# Designing a nanobody against a DUF4286 protein from Riemerella anatipestifer

The surface our nanobody covers on this DUF4286 family protein is a patch of β-strands, flanked by a helical stretch and a loop.

Target sequence: MSILSLTFHCEQGSISEWKTYFKDGIINYHKETLNLKHYIASEVETDRLQEGTNFNLLLIFETIEDRTIFIKNELPNITTEVEKIFSDRVLIFATLLNPTAYNI

Starting nanobody: QVKLEESGGGSVQAGGSLRLSCAASGHISSNSAMGWFRQVPGKEREGVARIYSNIGLTWYADSVRDRFTISQDNAKNTVYLQMNSLKLEDTAIYYCTLVTPDPDRGGDPLYVWGQGTQVTVSS

The two are predicted to dock like this:
């Protein structure tokens, strides 16, 4: 199991548009191109942001190689589309996680 | 604090090539993104290319796709922009950028900008 954690920082003025896009655009994109077995989409709960809010997408892969292939071949389509629609109003932060323990 | 040091700008004939470099110094989070913006005088800055440090993911503006290549040397905290098949419309000031989530502000993005380097393409 390997995980790609994508955090999208969304500026205050773009939150409503982003919520629609995140659910309908990014989630539907996975269904239509390269289907991941498991993902978790979340709005990040925090009171420390000065403006905007964060959204997270955990993408769960069977192997590190499957994650690497996704990052190379599929993730650019997502990030290019986000940049075209939102420009610098949404930022993408990526974290690679390799689980050491889980019970789910 | 992070500082960005740019190099490699200059003048070139249309169809030629240039390579920009940007070295980042200081503590850099593994989930940072580095990239390049450009600005033509009198116009807004536009994104050119971006690389996500820990996954090597690249993004390019449509106007430069297939002509420009961004790459990184993580051991040196340096990103490169290889610019091939340069056109007159690529003439601009090119700015290196780094954006990092700020842990002291709940993950608000922190931007660092370079001083900019002039790229001039002539016919």
């Amino acid at each position: 199991m390997s995980i790609l954690s994508l955090t999208f920082h969304c500026e205050q003025g773009s939150i409503s548009e982003w919520k629609t896009y995140f659910k309908d655009g990014i989630i539907n994109y996975h269904k239509e191109t390269l289907n991941l077995k498991h993902y978790i989409a979340s709005e990040v709960e925090t009171d420390r942001l000065q403006e905007g809010t964060n959204f997270n997408l955990l993408l769960i892969f069977e192997t590190i190689e499957d994650r690497t292939i996704f990052i190379k071949n599929e993730l650019p389509n997502i990030t290019t589309e986000v940049e075209k629609i939102f420009s610098d109003r949404v930022l993408i932060f990526a974290t690679l996680l390799n689980p050491t323990a889980y019970n789910i | 604090q992070v500082k960005l040091e740019e190099s490699g700008g200059g003048s070139v004939q249309a169809g030629g090539s240039l390579r920009l470099s940007c070295a980042a110094s200081g503590h850099i989070s593994s989930n940072s993104a580095m990239g390049w913006f450009r600005q033509v005088p009198g116009k807004e800055r536009e994104g050119v290319a971006r690389i996500y440090s820990n996954i090597g993911l690249t993004w390019y503006a449509d106007s430069v796709r297939d002509r420009f290549t961004i790459s990184q040397d993580n051991a040196k905290n340096t990103v490169y922009l290889q610019m091939n098949s340069l056109k007159l419309e690529d003439t601009a000031i090119y700015y290196c950028t780094l954006v990092t989530p700020d842990p002291d502000r709940g993950g608000d993005p922190l931007y660092v900008w370079g001083q900019g380097t002039q790229v001039t393409v002539s016919s």

Numbering is sequential along each chain and follows no antibody scheme. At the start, CDR2 lies against the target's helical stretch (Leu75 to Glu83) and neighboring strand, while CDR3 reaches target His9, Leu49, Leu91 and Phe93.

All structures and outcomes here are computed predictions, and real binding may differ. Each step makes substitutions in the parent, the best design so far.

## Step 1: N31D

Asn31, in CDR1, only grazes target Phe93, Ala94 and Thr95. Note that N31D improves predicted affinity, so it becomes the parent.

Asp31 stays just as peripheral, while binder Pro109 gains contact with target Phe93. The local contacts do not explain the improvement.

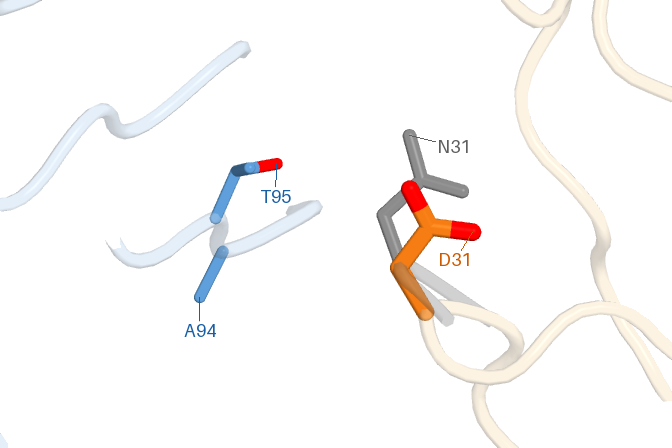
N31D near target Ala94 and Thr95, with the old side chain gray, the new one orange and target residues blue. Here and below, any dashes link polar atoms that lie close in one sampled model; some don't hold up in repeat predictions, and the text doesn't count them.

## Step 2: A33I+P101L

Ala33 in CDR1 has no consistent contact, and Pro101 in CDR3 rests on target Phe93. Built from the parent, this variant is predicted to be the stronger binder and is carried forward.

Both new side chains meet target Phe93, and Leu101 also reaches target Thr7. Fuller nonpolar cover of the ring probably outweighs the contacts lost by binder Tyr52 and Leu57, though we cannot divide the credit.

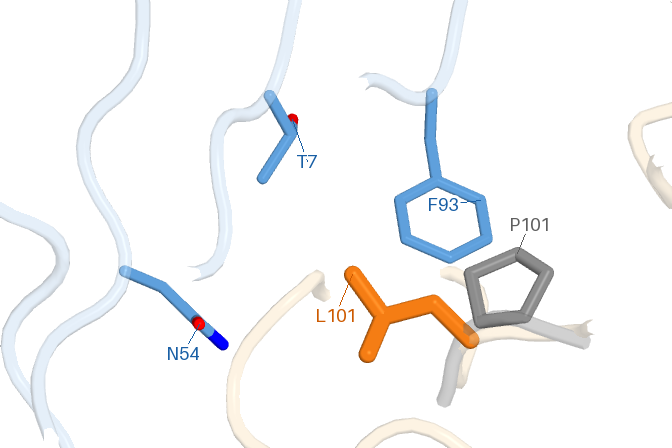
P101L with target Thr7, Asn54 and Phe93.

## Step 3: I55V+D108L+Y111R

Ile55 in CDR2 contacts target Ile71, Ala94 and Leu96. In CDR3, Asp108 lies against target Leu49 and Gln50, hydrogen-bonding to the latter's backbone, and Tyr111 rests on target Leu91. The change is roughly neutral for predicted binding, so the parent stays.

Val55 keeps its partners, Leu108 keeps only target Leu49, and Arg111 skims target Leu91. Binder Asp102 and Asp104 lose salt bridges to target Arg48. New contacts from binder Leu57 and Gly106 may compensate.

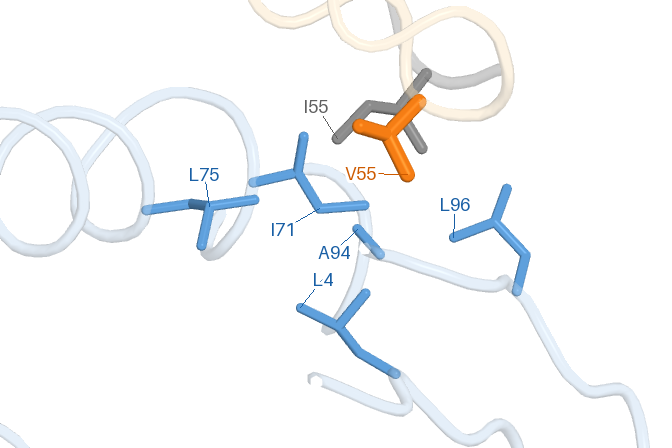
I55V among target Ile71, Leu75, Ala94 and Leu96.

## Step 4: I33E+Y52H+Y111V

Ile33 sits on target Phe93, Tyr52 in CDR2 brushes target Thr79 and Ile92, and Tyr111 contacts target Leu91. Predicted binding after these substitutions is far weaker, and we keep the parent.

No reliable pose emerges. A carboxylate against the target's Phe93 ring is a plausible cause, but any of the three could contribute.

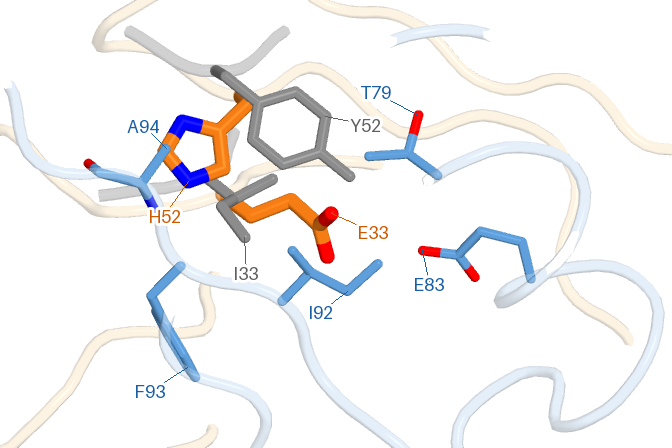
Y52H and I33E near target Thr79, Ile92 and Phe93.

## Step 5: L57V

Leu57, in CDR2, leans on target Leu75 and Pro76. So, variant versus parent: they are predicted to bind about equally, and the parent stands.

The shorter Val57 keeps only target Pro76, but binder Tyr52 settles against target Thr79 and Ile92, perhaps making up the difference.

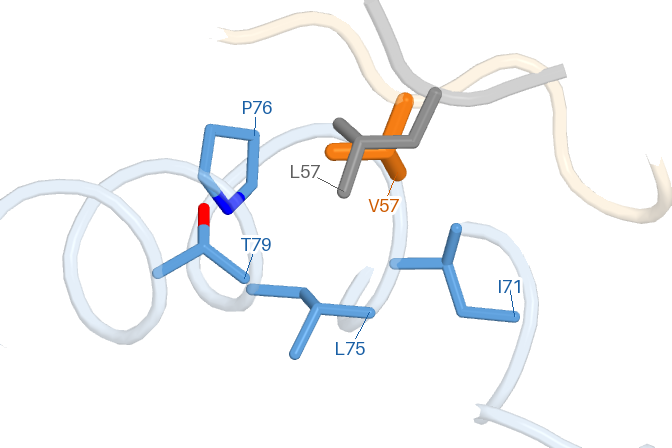
L57V beside target Leu75, Pro76 and Thr79.

## Step 6: L57V+G106W

Leu57 again starts on target Leu75 and Pro76, while the backbone of Gly106 in CDR3 hydrogen-bonds to target Thr46. Note that this pair greatly weakens predicted affinity and is discarded.

The complex cannot be modelled with confidence. Since L57V alone is neutral in this parent, G106W is the likely cause. Tryptophan may not fit, or the loop may need glycine's flexibility.

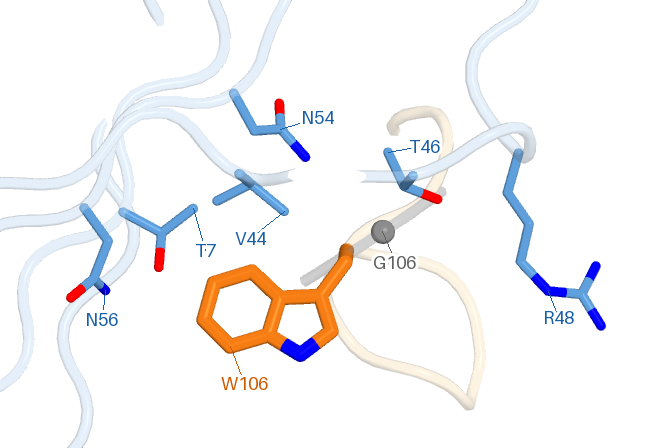
G106W near target Thr46, Arg48 and Asn54.

## Step 7: R105Y+P109T

In CDR3, Arg105 hydrogen-bonds to target Thr7 and Thr95, and through its backbone to target Asn54. Pro109 nestles against target His9 and Leu91. Relative to the parent, the variant is predicted to be much the weaker binder and is dropped.

Its placement is uncertain. Losing arginine's hydrogen bonds or proline's rigidity could each unsettle the loop.

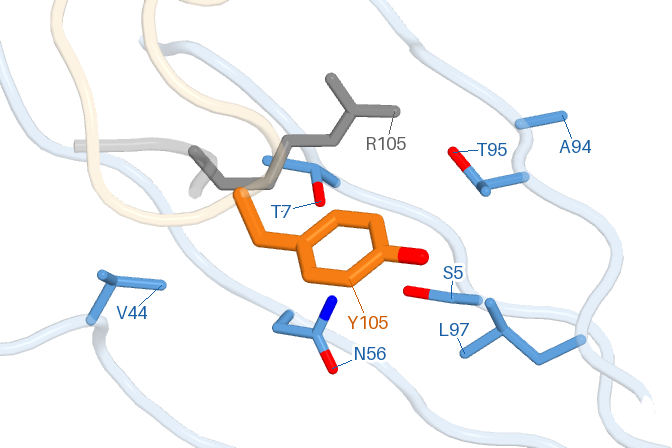
R105Y near target Thr7 and Thr95.

## Step 8: L101Y+P109Y

Leu101 covers target Thr7 and Phe93, and Pro109 meets target His9 and Leu91. The change badly hurts predicted binding, so the parent remains.

Tyr101 finds no stable partner, while Tyr109 contacts target His9, Asn54 and Phe93. The salt bridges to target Arg48 disappear despite some new packing elsewhere. Two bulky rings probably force CDR3 to rearrange.

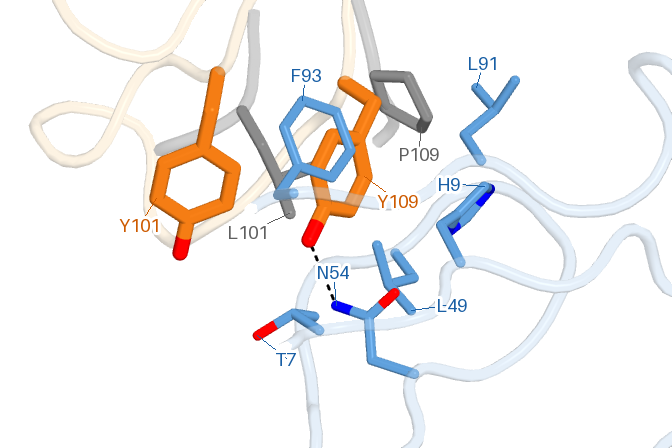
P109Y and L101Y around target Thr7, His9, Leu91 and Phe93.

## Step 9: D31S+Y52I+D108Q

Asp31 grazes target Phe93 to Thr95, and Tyr52 lightly touches target Thr79 and Ile92. Asp108 contacts target Leu49 and bonds to the backbone of target Gln50. Predicted binding afterward is stronger, giving a new parent.

Ser31 hydrogen-bonds to the backbone of target Ala94, Ile52 packs against target Ile92, and Gln108 bonds to the backbones of target Gln50 and Glu51. Binder Arg50 gains a bond to the backbone of target Ser87. Together these seem to outweigh losing the salt bridges to target Arg48.

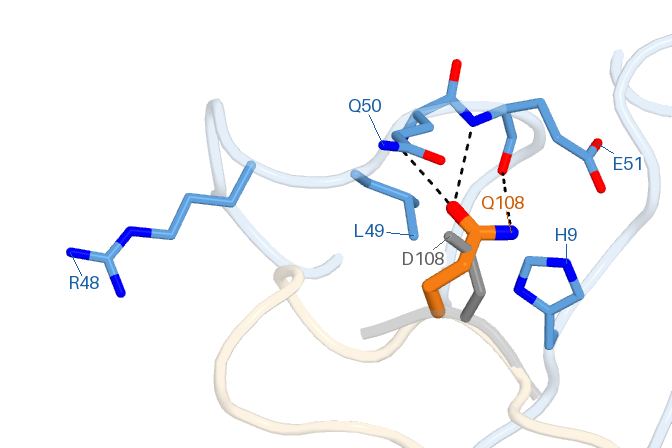
D108Q beside target Leu49, Gln50 and Glu51.

## Step 10: R50Y+Q108R+P109E

Arg50, in CDR2, pairs with target Glu83 and bonds to target Ser87. Gln108 holds the target's Leu49 to Glu51 loop, and Pro109 sits on target His9 and Leu91. So, variant versus parent: the variant is expected to bind far more weakly and is set aside.

No dependable pose is found. A salt bridge is removed and charges replace two neutral contact residues, so the cause cannot be isolated.

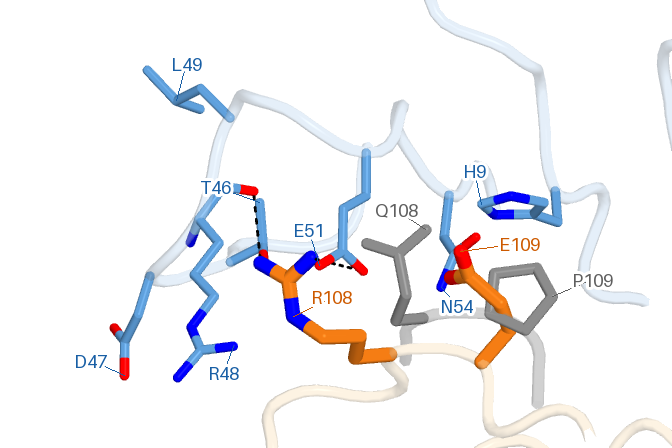
Q108R and P109E near target His9, Leu49 and Glu51.

## Step 11: Y111N

Tyr111 lies against target Leu91. Note that Y111N sharply weakens predicted affinity, leaving the parent in place.

Asn111 makes no lasting contact, and binder Arg50 loses its bond to target Ser87. Arginine was tolerated here in step 3, with other substitutions, so side-chain length may matter more than aromaticity.

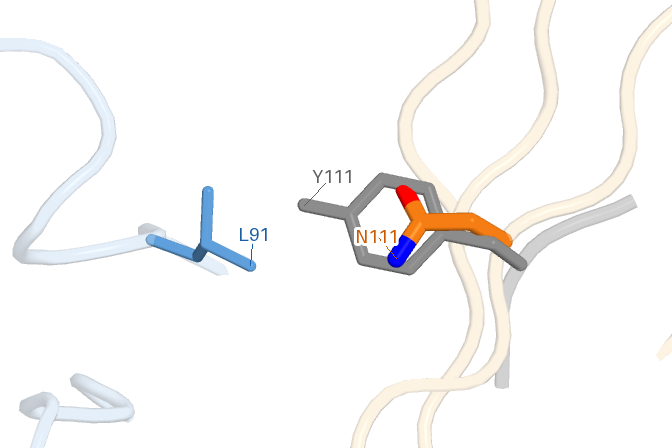
Y111N beside target Leu91.

## Step 12: L101D

Leu101 spans target Thr7 and Phe93. Made from the parent, the L101D variant is modelled as a far weaker binder and is not kept.

Asp101 still touches target Phe93 but loses Thr7. Hydrogen bonds shift too, with binder Ser31 and Gly107 releasing target Ala94 and Asn54, respectively. Burying a charge where proline and leucine both fit is probably costly.

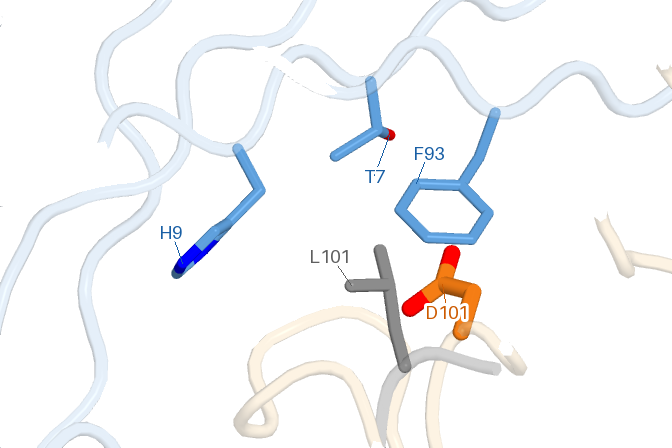
L101D with target Thr7, His9 and Phe93.

## Step 13: I52V+N54R+T100N

In CDR2, Ile52 contacts target Ile92 and Asn54 bonds to the backbone of target Ala94. Thr100 in CDR3 skims target Phe93. The change hurts predicted binding, and the parent is retained.

Val52 only brushes target Ile92 and Ala94, Arg54 has no regular partner, and Asn100 remains marginal. Binder Ser31 and Arg50 also lose their bonds to the target backbone. A looser hold on the strand likely explains the decline.

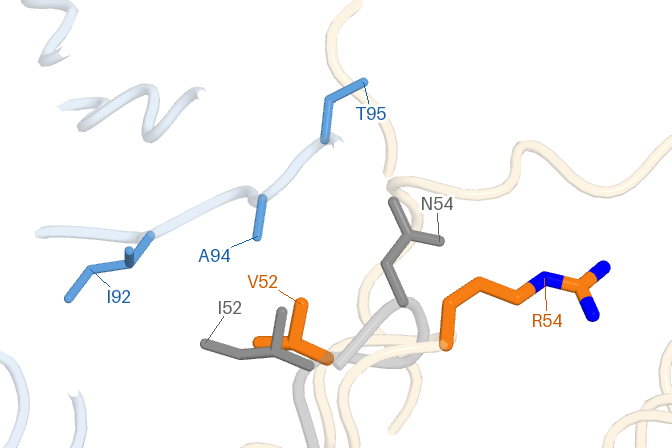
I52V and N54R near target Ile92, Ala94 and Thr95.

## Step 14: N54S+I55V

Binder Asn54 bonds to the backbone of target Ala94, and Ile55 contacts target Ile71, Ala94 and Leu96. Computed binding after the pair is stronger, and it becomes the parent.

Ser54 preserves the hydrogen bond, while Val55 trades target Leu96 for Leu75. The smaller side chains may seat CDR2 more snugly, although neither is tested alone.

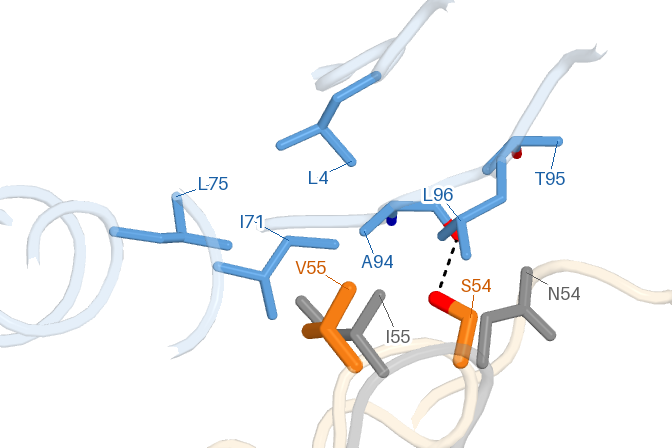
I55V and N54S among target Ile71, Leu75, Ala94 and Leu96.

## Step 15: L57V+Q108L

Leu57 contacts target Leu75, Pro76 and Thr79. Gln108 touches target Leu49 and bonds to the backbones of target Gln50 and Glu51. So, variant versus parent: the variant is predicted to bind more weakly, and the parent stays.

Val57 keeps the same partners, whereas Leu108 merely rests on target Glu51. Losing the hydrogen bonds and target Leu49 together may matter, though Leu108 was tolerated in step 3.

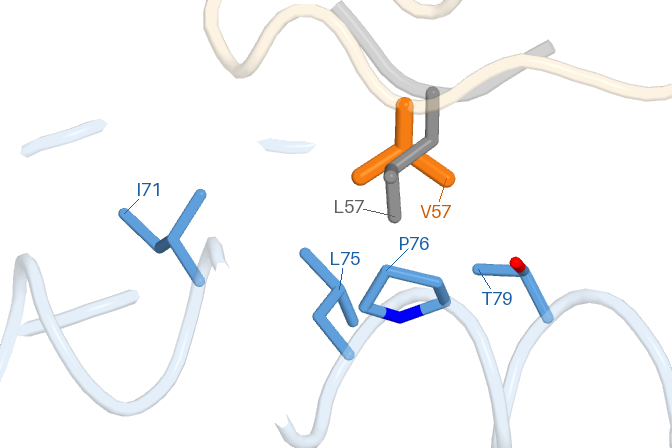
L57V beside target Leu75, Pro76 and Thr79.

## Step 16: Q108L+Y111R

Gln108 holds the same target loop, and Tyr111 now only grazes target Leu91. Note that the pair leaves predicted affinity about as it is, so the parent is unchanged.

Leu108 keeps target Leu49, and Arg111 grazes target Leu91. The hydrogen bonds from position 108 thus appear dispensable, at least here, where packing on target Leu49 survives.

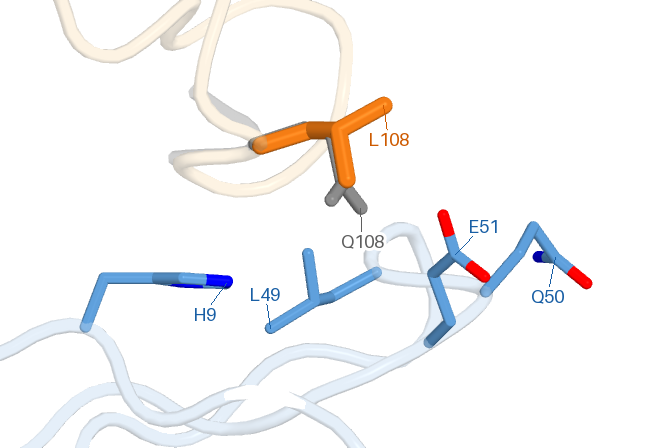
Q108L near target Leu49, Gln50 and Glu51.

## The resulting design

The best design comes from step 14 and carries N31S+A33I+Y52I+N54S+I55V+P101L+D108Q. It is predicted to bind far better than the start, with a confidently modelled interface.

Final nanobody: QVKLEESGGGSVQAGGSLRLSCAASGHISSSSIMGWFRQVPGKEREGVARIISSVGLTWYADSVRDRFTISQDNAKNTVYLQMNSLKLEDTAIYYCTLVTLDPDRGGQPLYVWGQGTQVTVSS

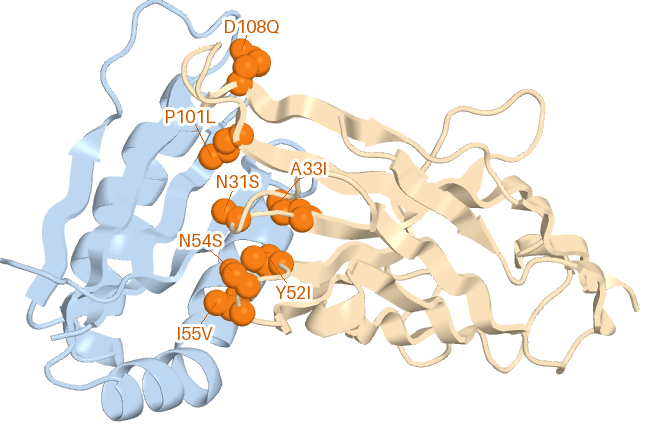
The whole final complex, with the target pale blue, the binder pale orange and side chains that differ from the start as orange spheres.

## What this target wants

The predictions favor nonpolar cover of the target's strands: binder Ile33, Val99 and Leu101 on target Phe93, Ile52 on target Ile92, and Pro109 on target His9 and Leu91. Along the helical stretch, they favor aliphatic residues at binder positions 55 and 57, with Trp59 against target Glu83.

Polar contacts surround this core. Binder Ser54 and Gln108 bond to the target's backbone, and the backbone of Gly107 bonds to target Asn54. Binder Arg50 bonds to target Ser87 and now forms its salt bridge with target Asp88.

The predictions argue against aspartate at binder position 101, asparagine at 111 and, probably, tryptophan at 106. Glutamate at 33, arginine at 54 and replacements for Pro109 also look risky, though each appears only alongside other substitutions.